# Mutating an antibody Fv against the PC4 C-terminal domain-containing protein

Target, transcriptional coactivator p15 (PC4) C-terminal domain-containing protein: MPYDKGLDVETFKEVKEFNETRITIGVFSYNGGNKKLQLTRENLDQTGEWRFTKLGRMTKDEAKEIIPIMGRAIENM

Starting Fv, numbered sequentially along each chain: VH: EVKLVESGEGLVKPGGSLKLSCAASGFTLSSYMMSWVRQTPEKRLDWVAYILANGSRSYYADTVKGRFTISRDNARNTLYLQMSSLKSEDTAMYYCTRRENSNNLLVMDVWGTGTTVTVSS VL: DIVMTQSQKFMSTSVGDRVSVTCKASQNVDSYLAWYQQKSGQSPKVVIYSASRRYSGVPDRFTGSGSGTDFTLTISNVQSEDLAEYFCHQHRRVRSTFGGGTKLEIK

All structures and effects on binding were computed, reflecting how a structure prediction model judged each interface, and none was measured.

## 1. Heavy-chain A53V

A53V left the predicted hold on the target about as it was and was not kept. This CDR-H2 residue hydrogen-bonded to target N19 through its backbone, which valine did as well as alanine.

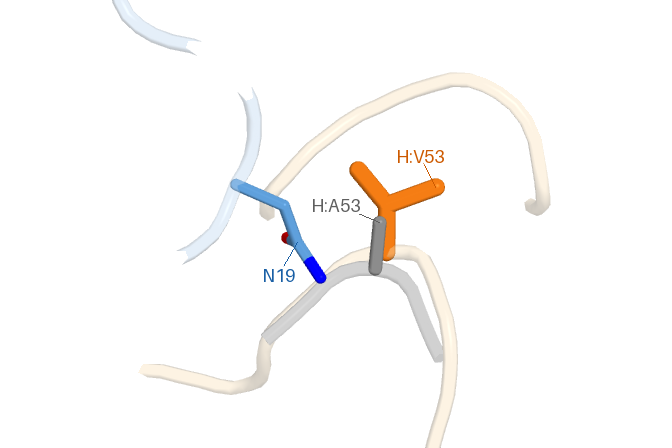
Heavy-chain A53V beside target N19, with the old side chain gray, the new one orange and the target blue. Each close-up shows one of several predicted models, with close polar atoms joined by dashes; only those that persist from model to model count as bonds in the text.

## 2. Heavy-chain N101S

With N101S in CDR-H3, predicted affinity held, and the mutation was not kept. The backbone hydrogen bond to target K16 survived, although heavy-chain N104 and L106 lost some packing against the target.

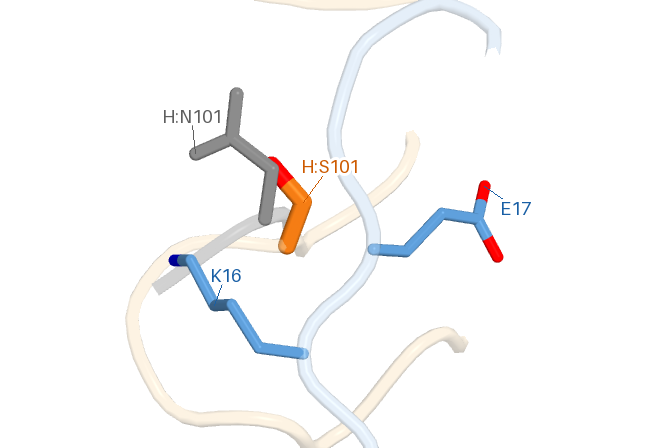
Heavy-chain N101S with target K16 and E17.

## 3. Heavy-chain L106S

L106S seemed not to matter for predicted binding and was set aside. The CDR-H3 leucine had rested against target V15 and E17, whereas serine only grazed E17. Heavy-chain bonds to target E17, N19 and E20 also disappeared, perhaps offset by new light-chain bonds to target E14 and R22.

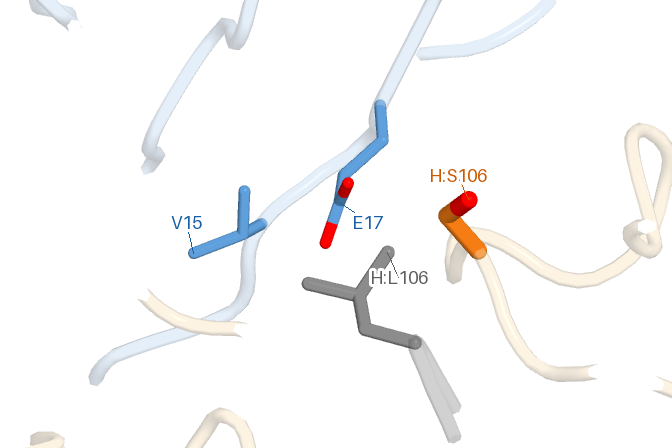
Heavy-chain L106S with target V15 and E17.

## 4. Heavy-chain L106V + light-chain V94I

For L106V + V94I, the predicted binding verdict was unfavorable, so the starting design stayed. L106 had covered target V15 and E17, while V94 in CDR-L3 had fitted against target L44 and G48. Both positions remained hydrophobic, but the candidate could not be placed reliably, and neither mutation could be singled out.

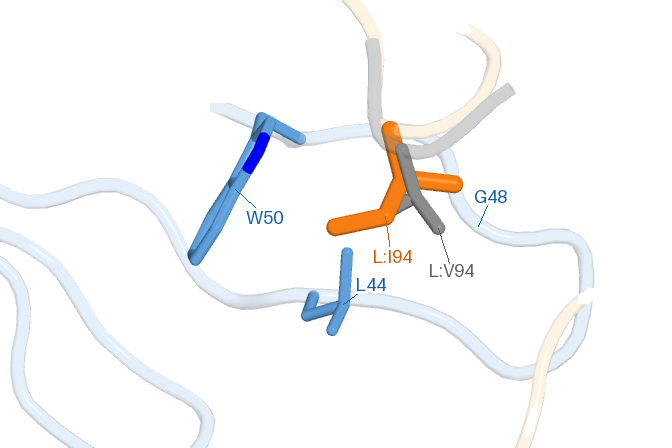
Light-chain V94I with target L44, G48 and W50.

## 5. Heavy-chain N104D + light-chain Y32Q

The complex bearing N104D + Y32Q was predicted to be looser, and the pair was dropped. N104 in CDR-H3 had hydrogen-bonded to target E14 and the V15 backbone, and Y32 in CDR-L1 had lain against target V15 and R22. The new binding geometry was uncertain. Placing an acid near E14, removing the aromatic ring, or both could have been responsible.

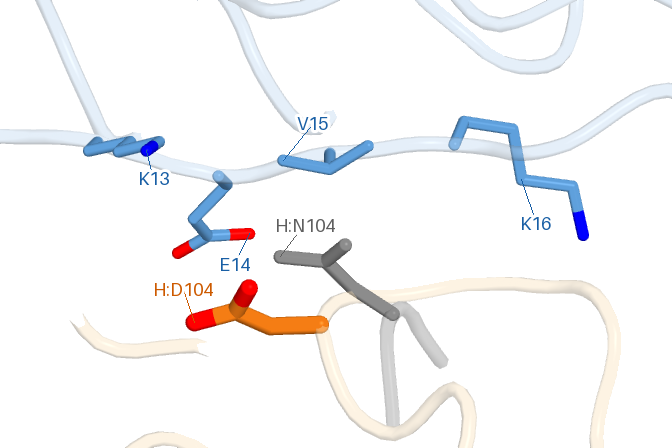
Heavy-chain N104D, laid onto the earlier design's pose, with target K13, E14, V15 and K16.

## 6. Heavy-chain R57Y

R57Y left the predicted hold far looser and was discarded. The CDR-H2 arginine had formed a salt bridge with target E20 and hydrogen bonds to the backbone of L44 and D45. No dependable structure emerged with tyrosine, plausibly because it lacked arginine's charge and spread of hydrogen-bond donors.

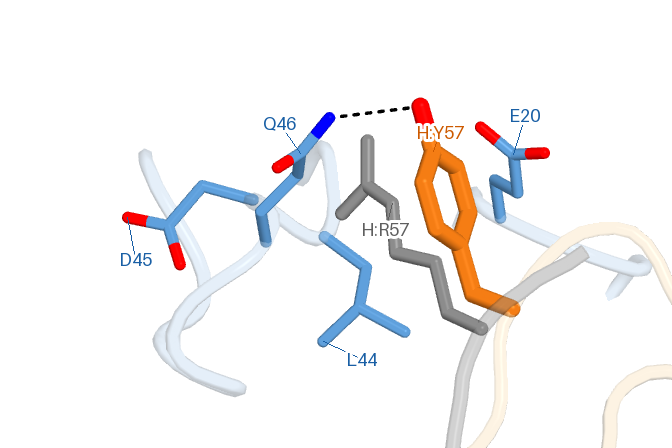
Heavy-chain R57Y with target E20, L44, D45 and Q46.

## 7. Heavy-chain M33H + N101T

With M33H + N101T, predicted affinity rose, and this candidate became the best design so far. In CDR-H1, histidine kept methionine's packing against target N19 and added a hydrogen bond to the F18 backbone. T101 preserved the backbone bond to target K16, while heavy-chain N54 traded a hydrogen bond to N19 for packing. The histidine bond offered a plausible explanation, but neither mutation was tested alone.

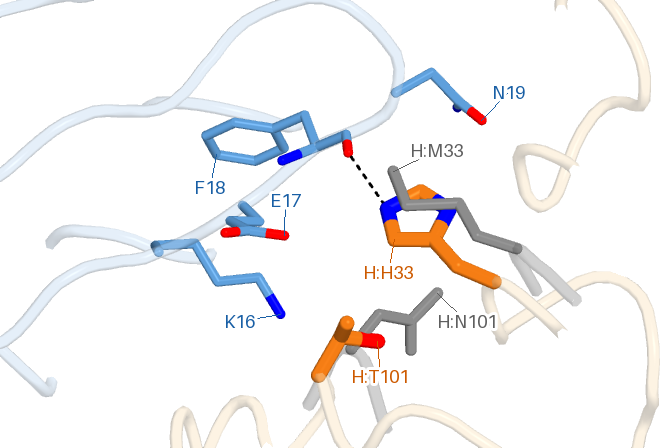
Heavy-chain M33H + N101T with target K16, E17, F18 and N19.

## 8. Light-chain V94Q

V94Q seemed to hurt predicted binding and was not kept. Like valine, glutamine lay against target L44 and G48 and shared a backbone-to-backbone hydrogen bond with G48. The contacts therefore did not explain the loss.

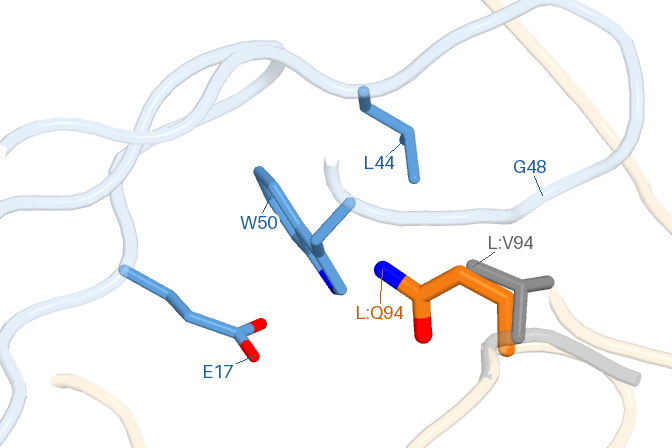
Light-chain V94Q with target E17, L44, G48 and W50.

## 9. Light-chain R93D

The predicted verdict on R93D was favorable, and it joined the best design so far. This CDR-L3 position gave up a salt bridge with target E49, still lay against that residue, and gained a hydrogen bond to the W50 backbone. Heavy-chain N104 also reached the target K13 backbone while losing packing against V15. An exposed salt bridge can be worth little in water, so the backbone bonds may have outweighed it.

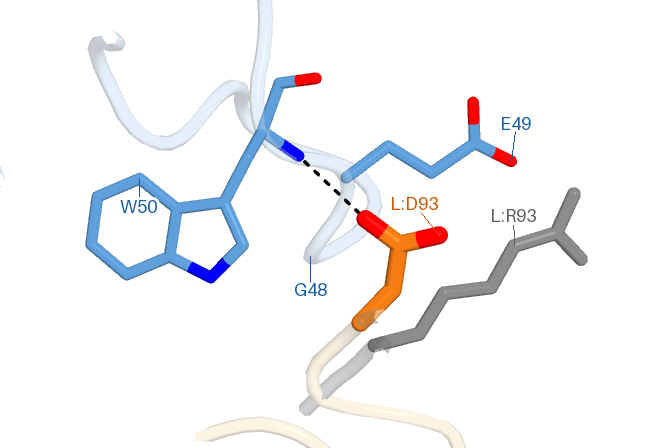
Light-chain R93D with target G48, E49 and W50.

## 10. Heavy-chain Y59H + light-chain D30W

Y59H + D30W gave a complex predicted to be looser than with the best design so far, and was dropped. Y59 in CDR-H2 had spanned target L44, Q46, T47 and G48 and hydrogen-bonded to the D45 backbone; histidine retained only the G48 contact. In CDR-L1, D30 had brushed target K13, and tryptophan merely brushed K5. The lost tyrosine contacts were the likelier cause, though this was not isolated.

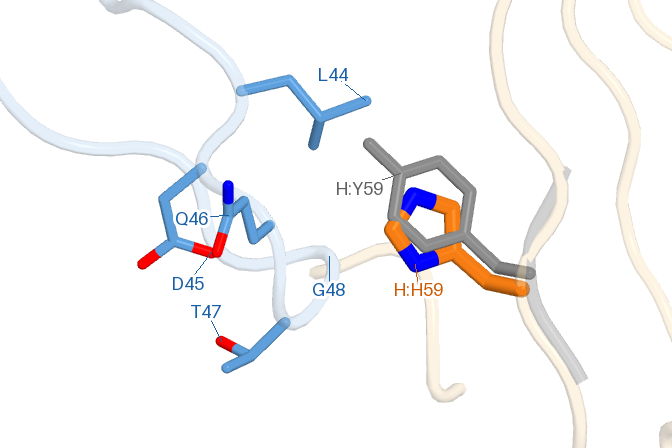
Heavy-chain Y59H with target L44, D45, Q46, T47 and G48.

## 11. Heavy-chain Y59I + R99L

Y59I + R99L loosened the predicted hold greatly and was discarded. Isoleucine lacked the ring and hydroxyl that had served the target's L44–G48 turn, and leucine could not replace the salt bridge from R99 in CDR-H3 to target E17. The candidate had no trustworthy placement, and either loss could have contributed.

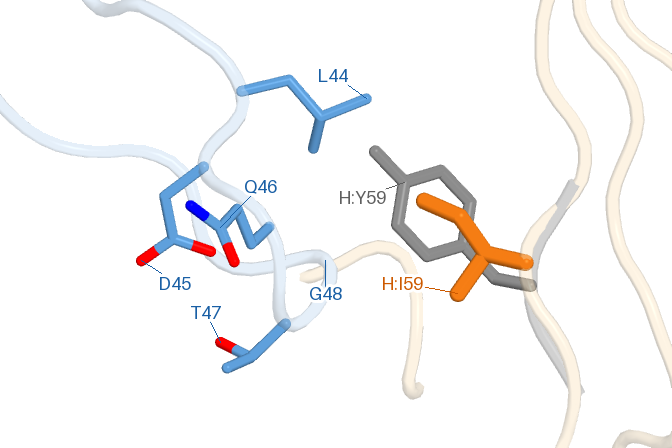
Heavy-chain Y59I with target L44, D45, Q46, T47 and G48.

## 12. Heavy-chain N54D

With N54D in CDR-H2, predicted affinity fell, so asparagine stayed. It had lain against target N19 and bonded to it through its own backbone. Aspartate made a side-chain hydrogen bond instead, and heavy-chain A53 lost its bond to N19. Small gains elsewhere, at target E20 and R22, apparently did not compensate.

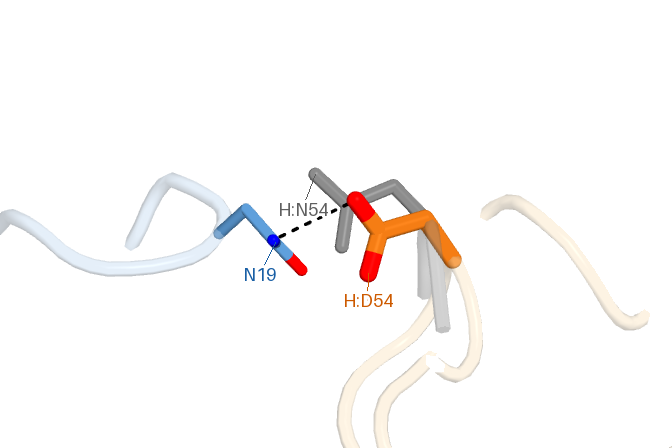
Heavy-chain N54D with target N19.

## 13. Heavy-chain N103G

N103G appeared to make little difference to predicted binding and was not adopted. The CDR-H3 asparagine had hydrogen-bonded to target R72, whereas glycine only skimmed V15. The R72 bond thus seemed dispensable.

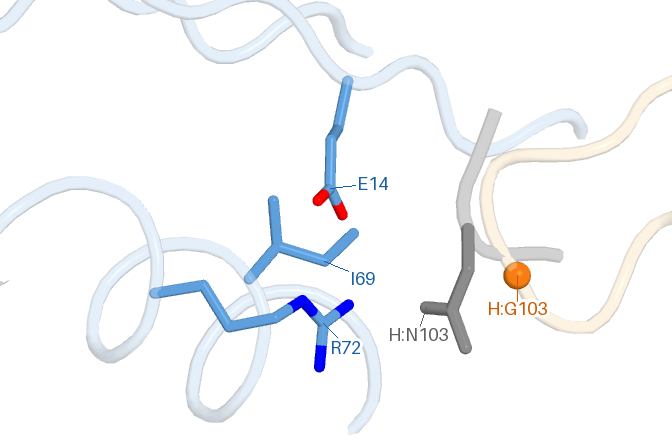
Heavy-chain N103G with target E14, I69 and R72.

## 14. Heavy-chain L52G + N54D

For L52G + N54D, the predicted verdict was strongly unfavorable, and the pair was dropped. L52 in CDR-H2 had touched target N19 and L44, and N54 had also held N19. The candidate could not be positioned with confidence. N54D alone had cost less, suggesting that removing the leucine side chain added to the damage.

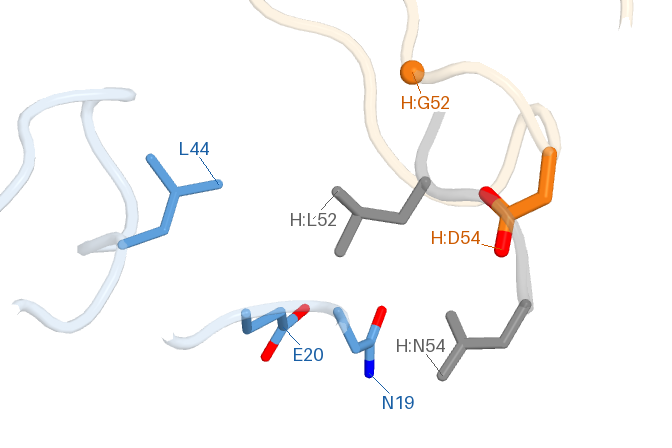
Heavy-chain L52G + N54D with target N19, E20 and L44.

## 15. Heavy-chain R57H + N104D

The complex with R57H + N104D was predicted to be much looser, and the best design so far stood. R57 had linked target E20 to the L44 and D45 backbone, and N104 had bonded to the target K13 backbone beside E14. The new arrangement was unresolved. Histidine is shorter than arginine and mostly neutral, and aspartate might repel E14, but the effects could not be separated.

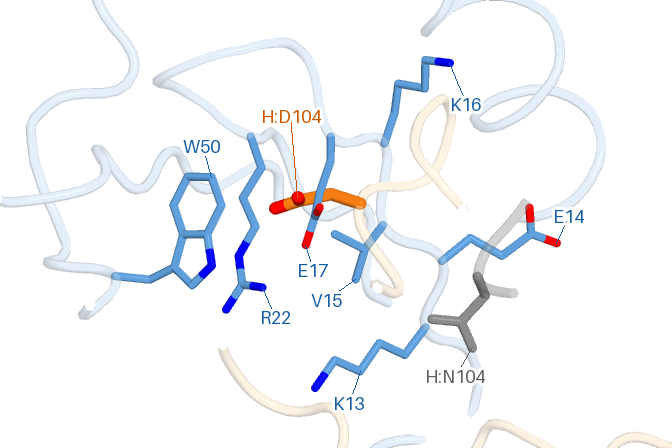
Heavy-chain N104D, laid onto the earlier design's pose, with target K13–E17, R22 and W50.

## 16. Heavy-chain N104S

N104S left the predicted hold looser and was not kept. Serine still touched target E14, but bonded to the V15 backbone in place of the K13 backbone. Its shorter reach may have cost the more useful bond.

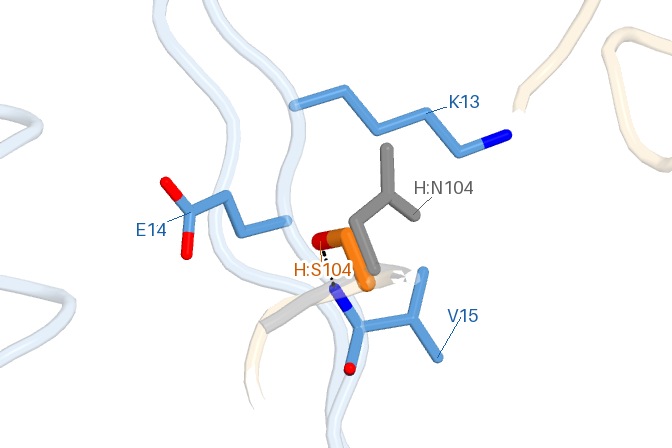
Heavy-chain N104S with target K13, E14 and V15.

## 17. Heavy-chain N104E

With N104E, predicted affinity dropped, and asparagine was retained. Glutamate touched target E14, bringing like charges together, and lost the K13 backbone bond. Since neutral serine had also fared worse, repulsion could not be the whole story at this position; the missing K13 bond was common to both.

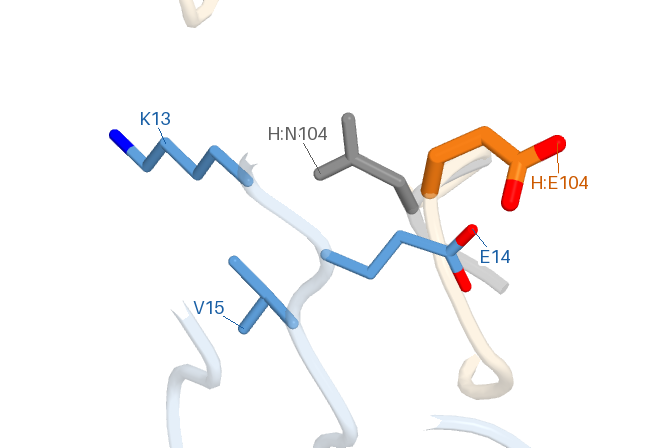
Heavy-chain N104E with target K13, E14 and V15.

## 18. Heavy-chain R99K

R99K seemed to help predicted binding and was kept. Arginine had formed a salt bridge with target E17 but also sat close to the positive target R22. Lysine preserved the bridge without that close approach, probably easing repulsion.

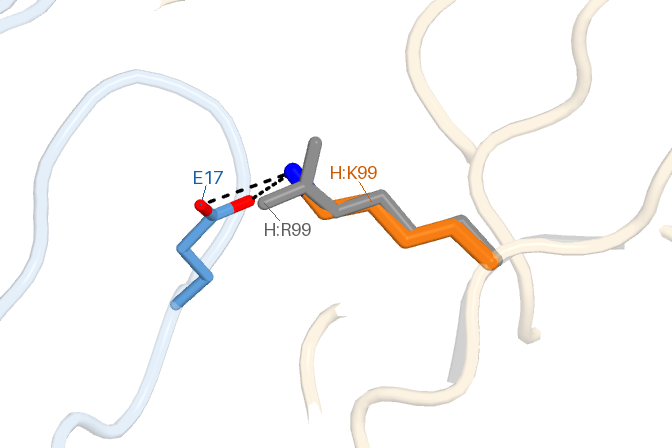
Heavy-chain R99K with target E17.

## What the predictions favored

The best design overall carried heavy-chain M33H + R99K + N101T and light-chain R93D. It was predicted to bind far better than the starting Fv, with a confidently modelled interface.

Final Fv: VH: EVKLVESGEGLVKPGGSLKLSCAASGFTLSSYHMSWVRQTPEKRLDWVAYILANGSRSYYADTVKGRFTISRDNARNTLYLQMSSLKSEDTAMYYCTRKETSNNLLVMDVWGTGTTVTVSS VL: DIVMTQSQKFMSTSVGDRVSVTCKASQNVDSYLAWYQQKSGQSPKVVIYSASRRYSGVPDRFTGSGSGTDFTLTISNVQSEDLAEYFCHQHRDVRSTFGGGTKLEIK

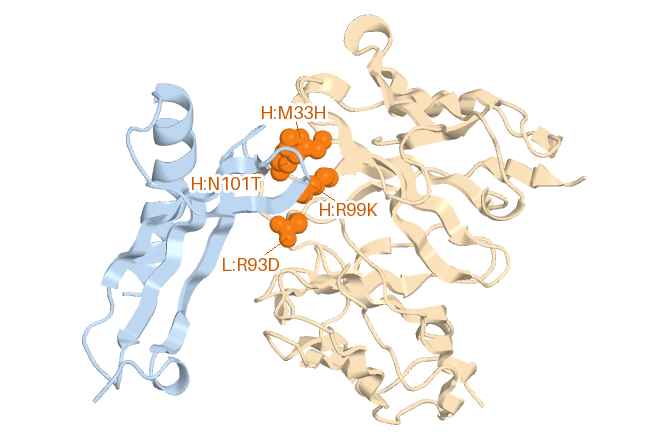
The whole final complex, with the target pale blue, the binder pale orange and side chains that differ from the start as orange spheres.

At the target's F18–E20 loop and L44–G48 turn, the predictions favored heavy-chain R57 for its charge and backbone bonds, and a neutral amide at N54. Evidence from paired mutations also supported hydrophobic L52, aromatic Y59 and hydrogen-bonding H33.

Along the target's K13–E17 strand, they favored heavy-chain K99, which paired with E17 while avoiding R22. Asparagine was preferred at heavy-chain 104, although it was not among the final model's main contacts. Heavy-chain 53, 101, 103 and 106 each tolerated a substitution.

On the light chain, they favored compact, hydrophobic V94 against target L44 and G48, and D93 bonded to the W50 backbone, while Y32 remained against V15 and R22.

The predictions argued against replacing heavy-chain R57, shrinking L52 or Y59, putting acids at heavy-chain 54 or 104, and enlarging light-chain V94. Although the site was rich in glutamates, positive charge seemed to help only where it was well placed.